# Recognizing an acidic surface: a nanobody against acyl carrier protein

A carboxylate is comfortable in water, and a binder that covers one must repay the hydration it takes away. The acyl carrier protein of Stutzerimonas poses this problem across a whole site, where aspartates and glutamates lie among exposed backbone groups and nonpolar side chains. Here a series of nanobody mutants is compared against that surface. The structures and binding effects are plausible, but all are computed and none is measured.

Target sequence: MDQAQIRHIALDALQHIAPEIDMETLRPDRLLRDEVDLDSMDWLRYIAALHQQLGVNIPEADYQLLTSIDAVVAYLHDRLQEQPRIGG

Starting nanobody: EVQLVESGGGLVQPGGSLRLSCAASGFTISTYTMSWVRQAPGKGLEWIGRIKKWGVIRYNPSLQSLVTISRDNSKNTLYLQMNSLRAEDTATYYCARLDFPYHISDVYWGQGTTVTVSS

Predicted structure:
Amino acid sequence: MDQAQIRHIALDALQHIAPEIDMETLRPDRLLRDEVDLDSMDWLRYIAALHQQLGVNIPEADYQLLTSIDAVVAYLHDRLQEQPRIGG
Amino acid sequence: EVQLVESGGGLVQPGGSLRLSCAASGFTISTYTMSWVRQAPGKGLEWIGRIKKWGVIRYNPSLQSLVTISRDNSKNTLYLQMNSLRAEDTATYYCARLDFPYHISDVYWGQGTTVTVSS
């Protein structure tokens, strides 16, 4: 799965969690806390949605790495390359 | 020091109404998501709803017709209005301050206020 596909999934999941977000103005290289009004309940739902859609379990110790959309996409891309999805 | 103090609990008859208050100190409530959560005796935590930093309010869908969350930023106070109360609404009600994602485990809780709905 390439980064463009992961980005689409990550943004779609975010929009479902917080439908008030204007995706056209969201800056993927900026801090999520400055771009959207997400709280810890939204965050947990977002993590769960990413797990459901991509099969990536994100441990709480890693949440501090997921500071922007770009960071989320990179993290998920690295984690998906560790999984044997295509018979190796 | 962050403190949250709930008040307004007590005994109410079925069908009654009650307004709970959560007085916050040590921080400004409009800069955080503020939440209401309840725990019925012997049950797990059930979220009721929350008001986000920028003003969007979200409710548990099963409770949205019975509750209204508001805040008064000049008094640094969060409110929960509950209507048409039933015995199953008997619980300890907590307010909580949520933080943005880095600190999922850093939810600040009040002491709770007990609501008993009984004939």

Residues are numbered sequentially along each chain, without an antibody numbering scheme. Every swap is in the nanobody, and each mutant is made from and judged against the parent sequence, meaning the best design up to that point.

## CDR2 and the acidic loops

The first mutant, W54S in CDR2, is predicted to weaken binding. In the parent sequence, the tryptophan lies against target E35, V36 and D37, while its backbone hydrogen-bonds to D37. The model cannot place the mutant reliably. Serine could offer the same backbone bond, so the likely cost is the broad surface of the indole ring.

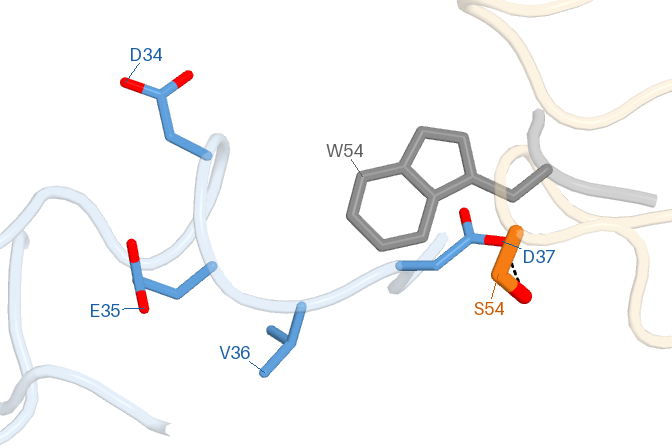
W54S beside target D34, E35, V36 and D37, with the old side chain in gray, the new one in orange and target residues in blue. Dashes in these pictures mark polar contacts in a single prediction; the text follows the consensus of the predictions, so the two can differ.

R50M, also in CDR2, comes out behind in the prediction. The arginine forms salt bridges with target D39 and D42 and rests against D39 and M41. Methionine keeps a long, flexible chain but has no charge. With no dependable structure for the mutant, the inference is that it leaves these carboxylates poorly compensated.

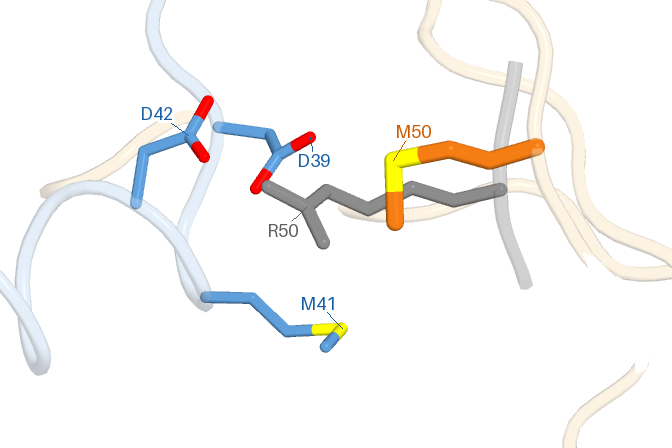
R50M with target D39, M41 and D42.

K52R/S105T, pairing a CDR2 swap with one in CDR3, gives a predicted loss. The lysine bridges target E20 and D42 and donates a hydrogen bond to the backbone of D37, whereas the serine only grazes target E60. A broad guanidinium may fit less well where a compact ammonium group sits, but the mutant's geometry is uncertain and the swaps are not separated.

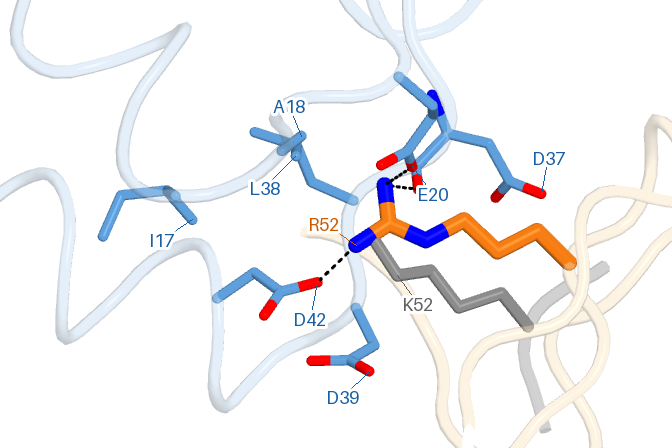
K52R among target I17, E20, D37, D39 and D42.

## The surface around target D39 and M41

L98G in CDR3 is expected to hurt binding. The leucine meets target M41, which the nanobody's R50 and framework W47 also touch. No reliable complex emerges for the mutant, but glycine presumably strips away part of this nonpolar cover and may loosen the loop.

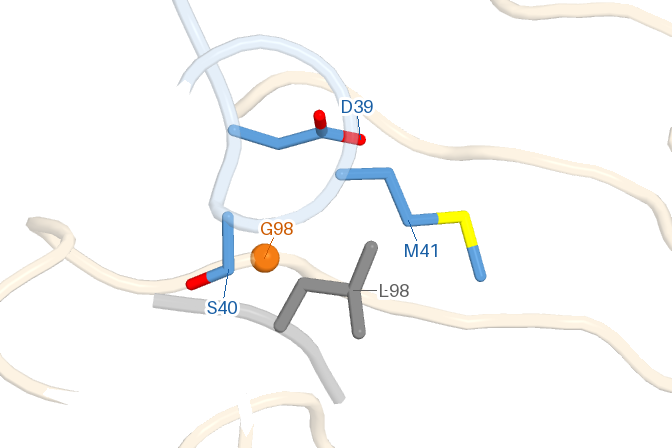
L98G near target D39, S40 and M41.

With T33H in CDR1, the nanobody is less likely to bind, by the model. Threonine sits against target D39 and hydrogen-bonds to it. Histidine can also donate a hydrogen bond, but its ring may be too large for a space that suits a short hydroxyl side chain. The mutant's placement is too uncertain to confirm this.

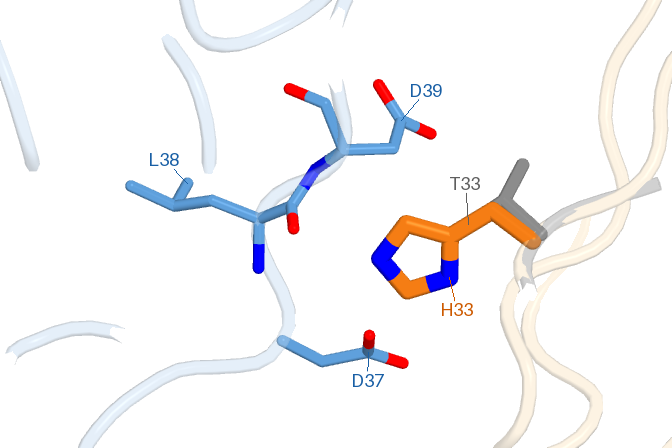
T33H laid onto the pose of the parent sequence, with target D37, L38 and D39.

## The backbone around target D37

K53R in CDR2 brings a large predicted gain. The lysine engages the target only through its own backbone, which hydrogen-bonds to D37. Arginine keeps that bond, adds a salt bridge to D37 and hydrogen-bonds to the backbone of target R33 and V36. A guanidinium can serve several acceptors at once, which here seems to outweigh a lost contact between nanobody I104 and target S40. K53R is carried forward into the parent sequence.

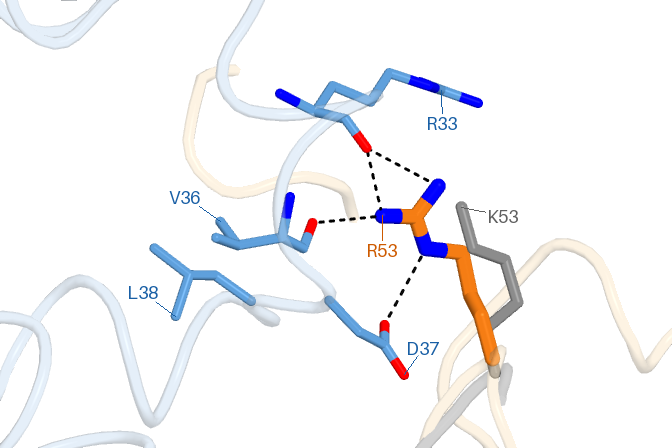
K53R with target R33, V36, D37 and L38.

## CDR3 and the neighboring helices

The CDR3 mutant P101E/Y102N comes out far behind in the prediction. In the parent sequence, the proline fits against target L38, D39 and W43. The tyrosine touches target W43, Y63 and Q64 and hydrogen-bonds to the backbone of L66. The mutant has no trustworthy bound structure. Losing the rings and bringing a carboxylate toward target D39 could each contribute, and their shares are unknown.

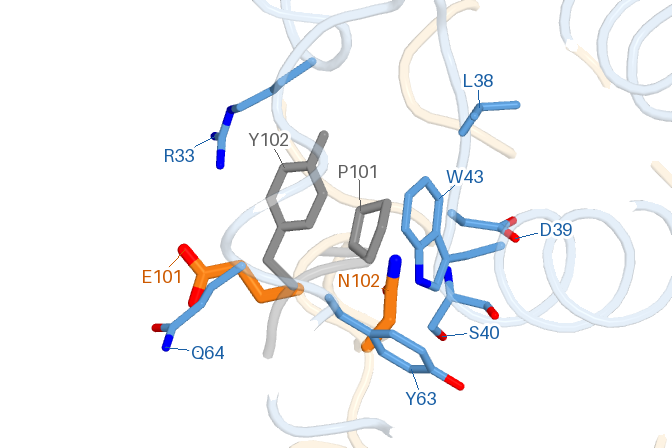
P101E/Y102N laid onto the pose of the parent sequence, with target L38, D39, W43, Y63 and Q64.

L98N/F100E is predicted to weaken binding greatly. It replaces the leucine on target M41 and the phenylalanine on target R33 with polar residues, and the model finds no convincing way to seat the result. The earlier L98G result makes the loss of leucine a reasonable suspect, although this pair cannot show what either swap does alone.

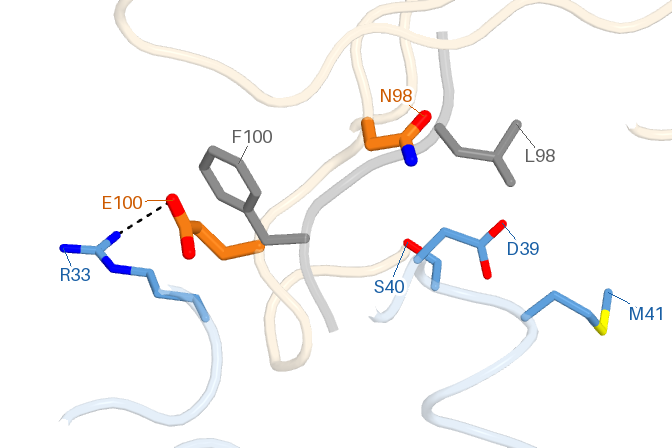
L98N/F100E near target R33, D39, S40 and M41.

## CDR2 between target E20 and D42

R50Y is a large predicted loss. Tyrosine can donate a hydrogen bond, but it cannot reproduce the arginine's salt bridges to target D39 and D42. Its position in the complex remains unresolved. As with methionine, missing charge is the simplest explanation, perhaps compounded by a rigid ring.

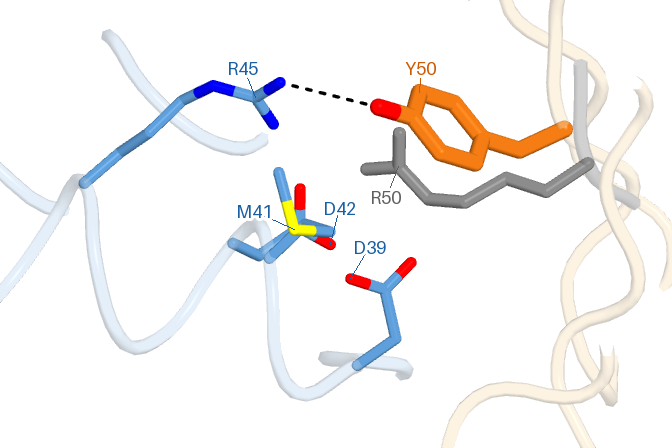
R50Y with target D39, M41, D42 and R45.

V56A makes the nanobody less likely to bind, by the model. Alanine still touches target E20, as valine does, and the differences appear elsewhere. Nanobody R50 loses its salt bridge to target D42 and its packing against D39 and M41, while nanobody R58 comes near the like charge of target R45. Although nanobody K52 gains contact with target D37, the smaller side chain appears to unsettle the surrounding charge network.

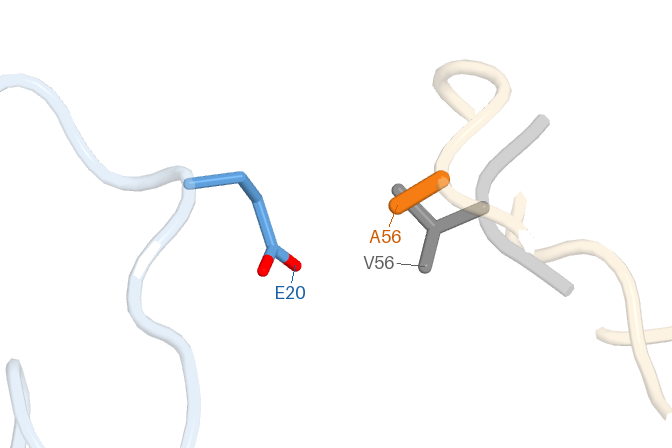
V56A beside target E20.

V56K, at the same position, is expected to hurt. A lysine near target E20 might seem a natural partner, yet it scarcely reaches the glutamate and forms no salt bridge. Nanobody R50 and P101 also stop packing against target D39. A complementary charge apparently earns little unless the geometry lets it pair.

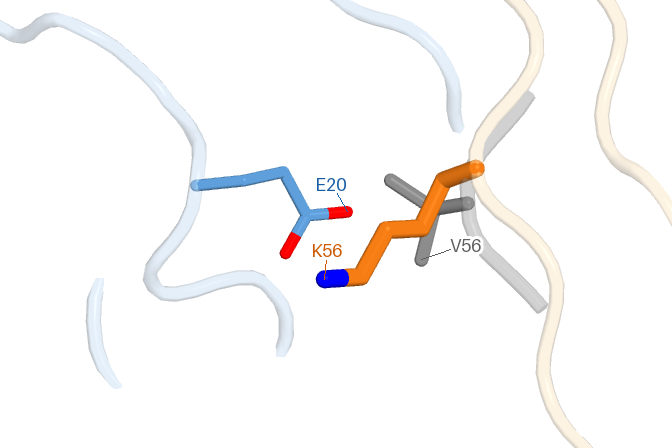
V56K beside target E20.

R50M, now made in the parent sequence that carries R53, falls far behind in the prediction. The swap again removes the cation paired with target D39 and D42, and again the complex cannot be modelled with confidence. The arginine at position 53 addresses a different stretch of the target and does not seem able to compensate.

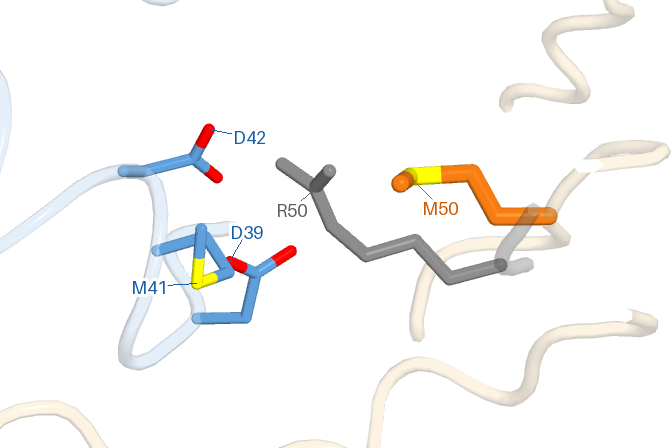
R50M shown against target D39, M41 and D42.

## Target S40 and the CDR3 flank

T33S/D99G, spanning CDR1 and CDR3, is predicted to strengthen binding. Serine preserves the threonine's hydrogen bond and packing with target D39. The aspartate at position 99 only brushes target S40, whereas glycine bonds to it through the main chain, including a backbone-to-backbone hydrogen bond. Nanobody I104 gains contact with target S40 and E60, while nanobody P101 leaves target D39.

Glycine plausibly lets the loop approach more closely and removes a negative charge near an acidic surface. The contacts change most there, but neither swap is tested alone. Both join K53R in the parent sequence.

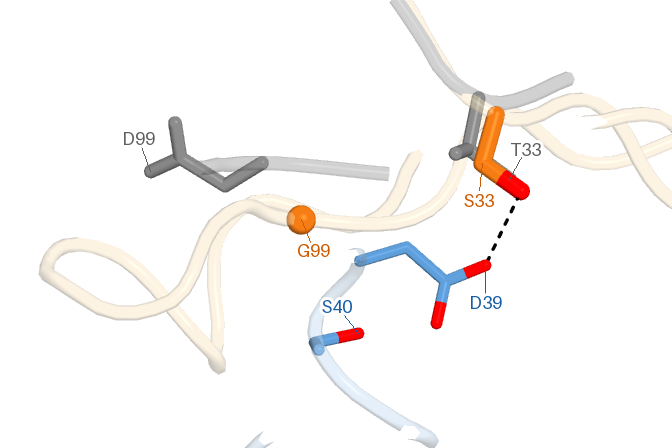
T33S/D99G with target D39 and S40.

Y102W/I104Q leaves predicted binding about level. Tryptophan keeps the hydrogen bond to the backbone of target L66 but lies against L32, R33 and T67 instead of Y63 and Q64. Glutamine finds no lasting partner where isoleucine touches target S40 and E60, and nanobody P101 loses contact with target L38. Gains and losses may cancel, or both swaps may matter little. Neither is kept.

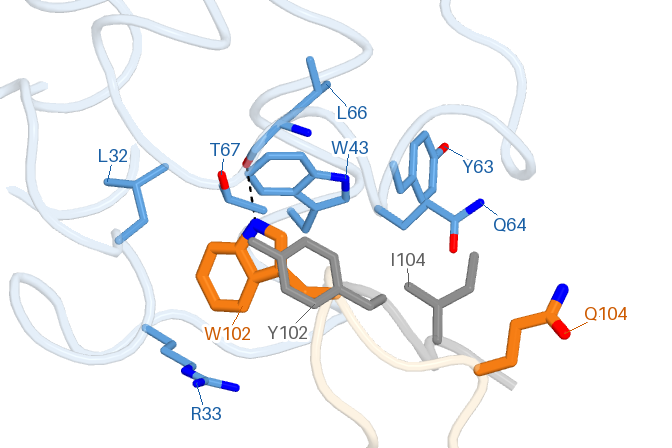
Y102W/I104Q among target L32, R33, W43, Y63, Q64, L66 and T67.

## The loops facing target R33 to D37

R53Y is expected to hurt binding badly. The arginine lies against target D37, pairs with its charge and hydrogen-bonds to the backbone of target R33 and V36, despite the nearby positive charge of R33. The mutant cannot be positioned with any certainty, but a stiff, neutral phenol seems a poor substitute for a flexible cation among these oxygens.

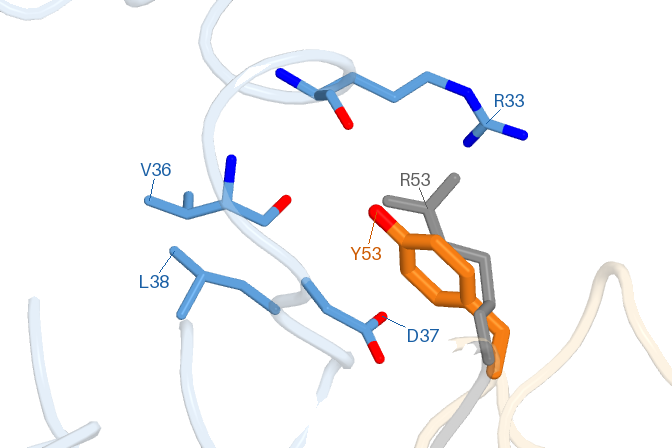
R53Y laid onto the pose of the parent sequence, with target R33, V36, D37 and L38.

K52R/V56L gives a large predicted loss. Locally, little looks amiss: arginine retains the lysine's bonds to target E20, D42 and D37 and adds one to the backbone of I17, while leucine still touches E20. Nanobody L98 even gains contact with target D39. However, nanobody R50 no longer rests on target D39 and M41, and nanobody R58 loses its salt bridge to target E20. The larger side chains may displace their neighbors, though neither swap can be singled out.

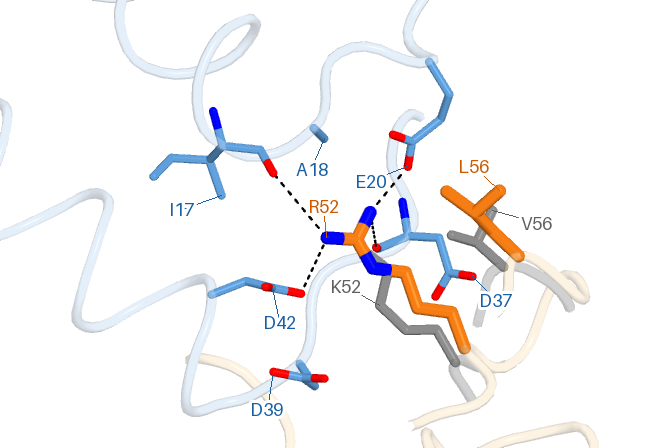
K52R/V56L with target I17, A18, E20, D37, D39 and D42.

W54Y/Y102H, changing an aromatic ring in each of CDR2 and CDR3, comes out behind in the prediction. Tyrosine at 54 holds on to target D37 but no longer covers E35 and V36. Histidine at 102 touches target Q64 and T67, giving up Y63 and the hydrogen bond to L66. Nanobody K52 gains packing against target D37, but nanobody R53 loses some of its hold on V36 and D37, and nanobody L98 leaves target M41. Smaller rings probably cover the site less well, with the cost of each unresolved.

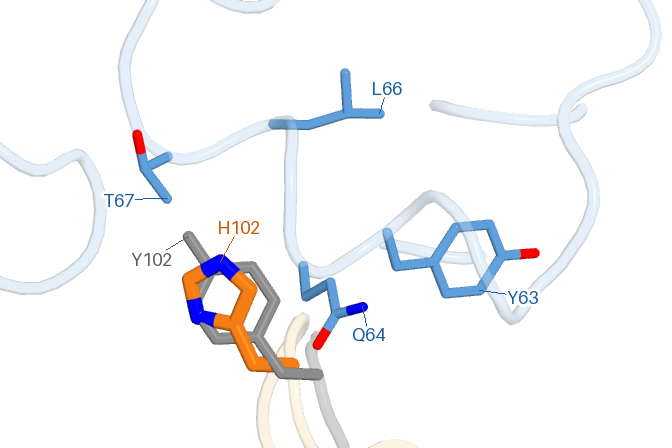
Y102H with target Y63, Q64, L66 and T67.

R53K, which restores the starting residue, makes little difference to predicted binding. Lysine retains only the main-chain hydrogen bond to target D37. Elsewhere, nanobody R58 gains contact with target P19 and nanobody L98 loses target M41. These contacts do not explain why the reversal costs so little when K53R earlier gains so much. The advantage of arginine may depend on the background, which now includes T33S/D99G. The parent sequence keeps R53.

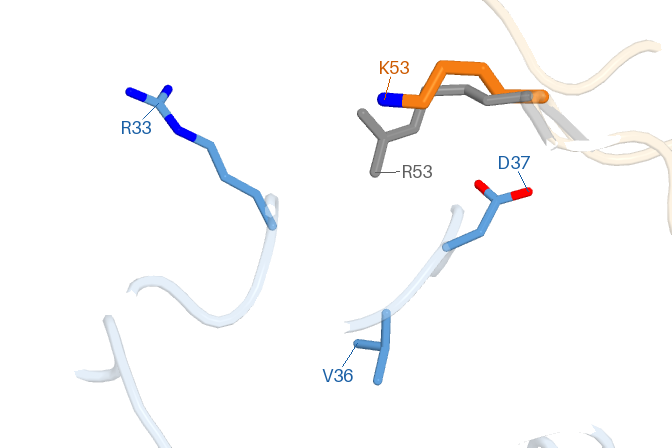
R53K with target R33, V36 and D37.

F100D in CDR3 comes out ahead in the prediction. Phenylalanine leans on target R33, whereas aspartate makes only glancing contact with target D39 and S40. The contacts do not account for this result, since packing is lost and no salt bridge appears. A small polar residue may be better solvated here or may suit the shape of the loop, but that is conjecture. The swap is kept.

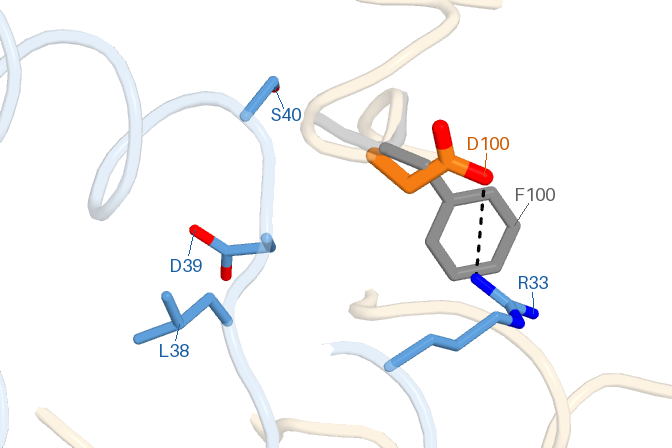
F100D near target R33, L38, D39 and S40.

## The interface as a whole

The best design of the series carries T33S/K53R/D99G/F100D. By the model, it is far more likely to bind than the starting nanobody, and its interface is predicted with confidence.

Final nanobody: EVQLVESGGGLVQPGGSLRLSCAASGFTISTYSMSWVRQAPGKGLEWIGRIKRWGVIRYNPSLQSLVTISRDNSKNTLYLQMNSLRAEDTATYYCARLGDPYHISDVYWGQGTTVTVSS

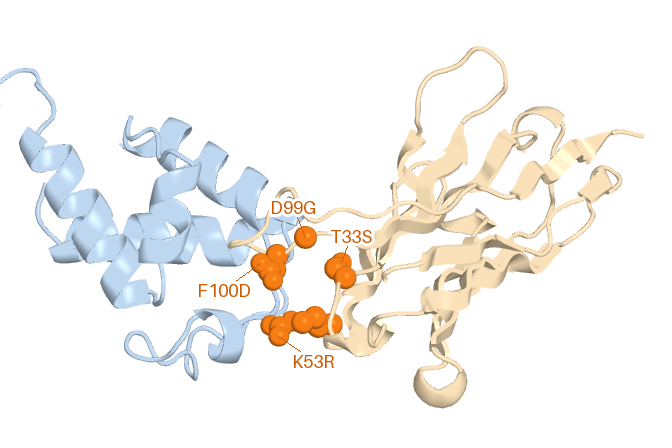
The final complex, with the target in pale blue, the nanobody in pale orange and the side chains that differ from the start as orange spheres.

Against this target, the predictions favor precisely placed positive charge in CDR2. Arginine at 50 pairs with target D39 and D42, lysine at 52 spans target E20 and D42, and position 53 offers a cation near target D37. Arginine makes the richer contacts at 53, although lysine does about as well once S33 and G99 are present. Close to target D39 and S40, small residues are preferred: a hydroxyl side chain at 33, together with a glycine at 99 whose backbone can bond to the target.

Around this polar center, the model favors fitted nonpolar surface. Tryptophan at 54 covers target D34 to D37, valine at 56 sits beside target E20, and nanobody L98 and W47 meet target M41. Proline at 101 lies on target L38 and W43, and a large aromatic at 102 bonds to the backbone of target L66, though the evidence for these two positions comes only from paired swaps. Position 100 does better with aspartate than with phenylalanine.

The predictions argue against neutral replacements at 50 or 53, a bulky ring at 33, smaller side chains at 54 or 98, and enlarging 52 and 56 together. They also give no support to adding positive charge merely because the target is acidic, as lysine at 56 shows. The favored cations are those that fit among the target's oxygens while leaving the neighboring charge network intact.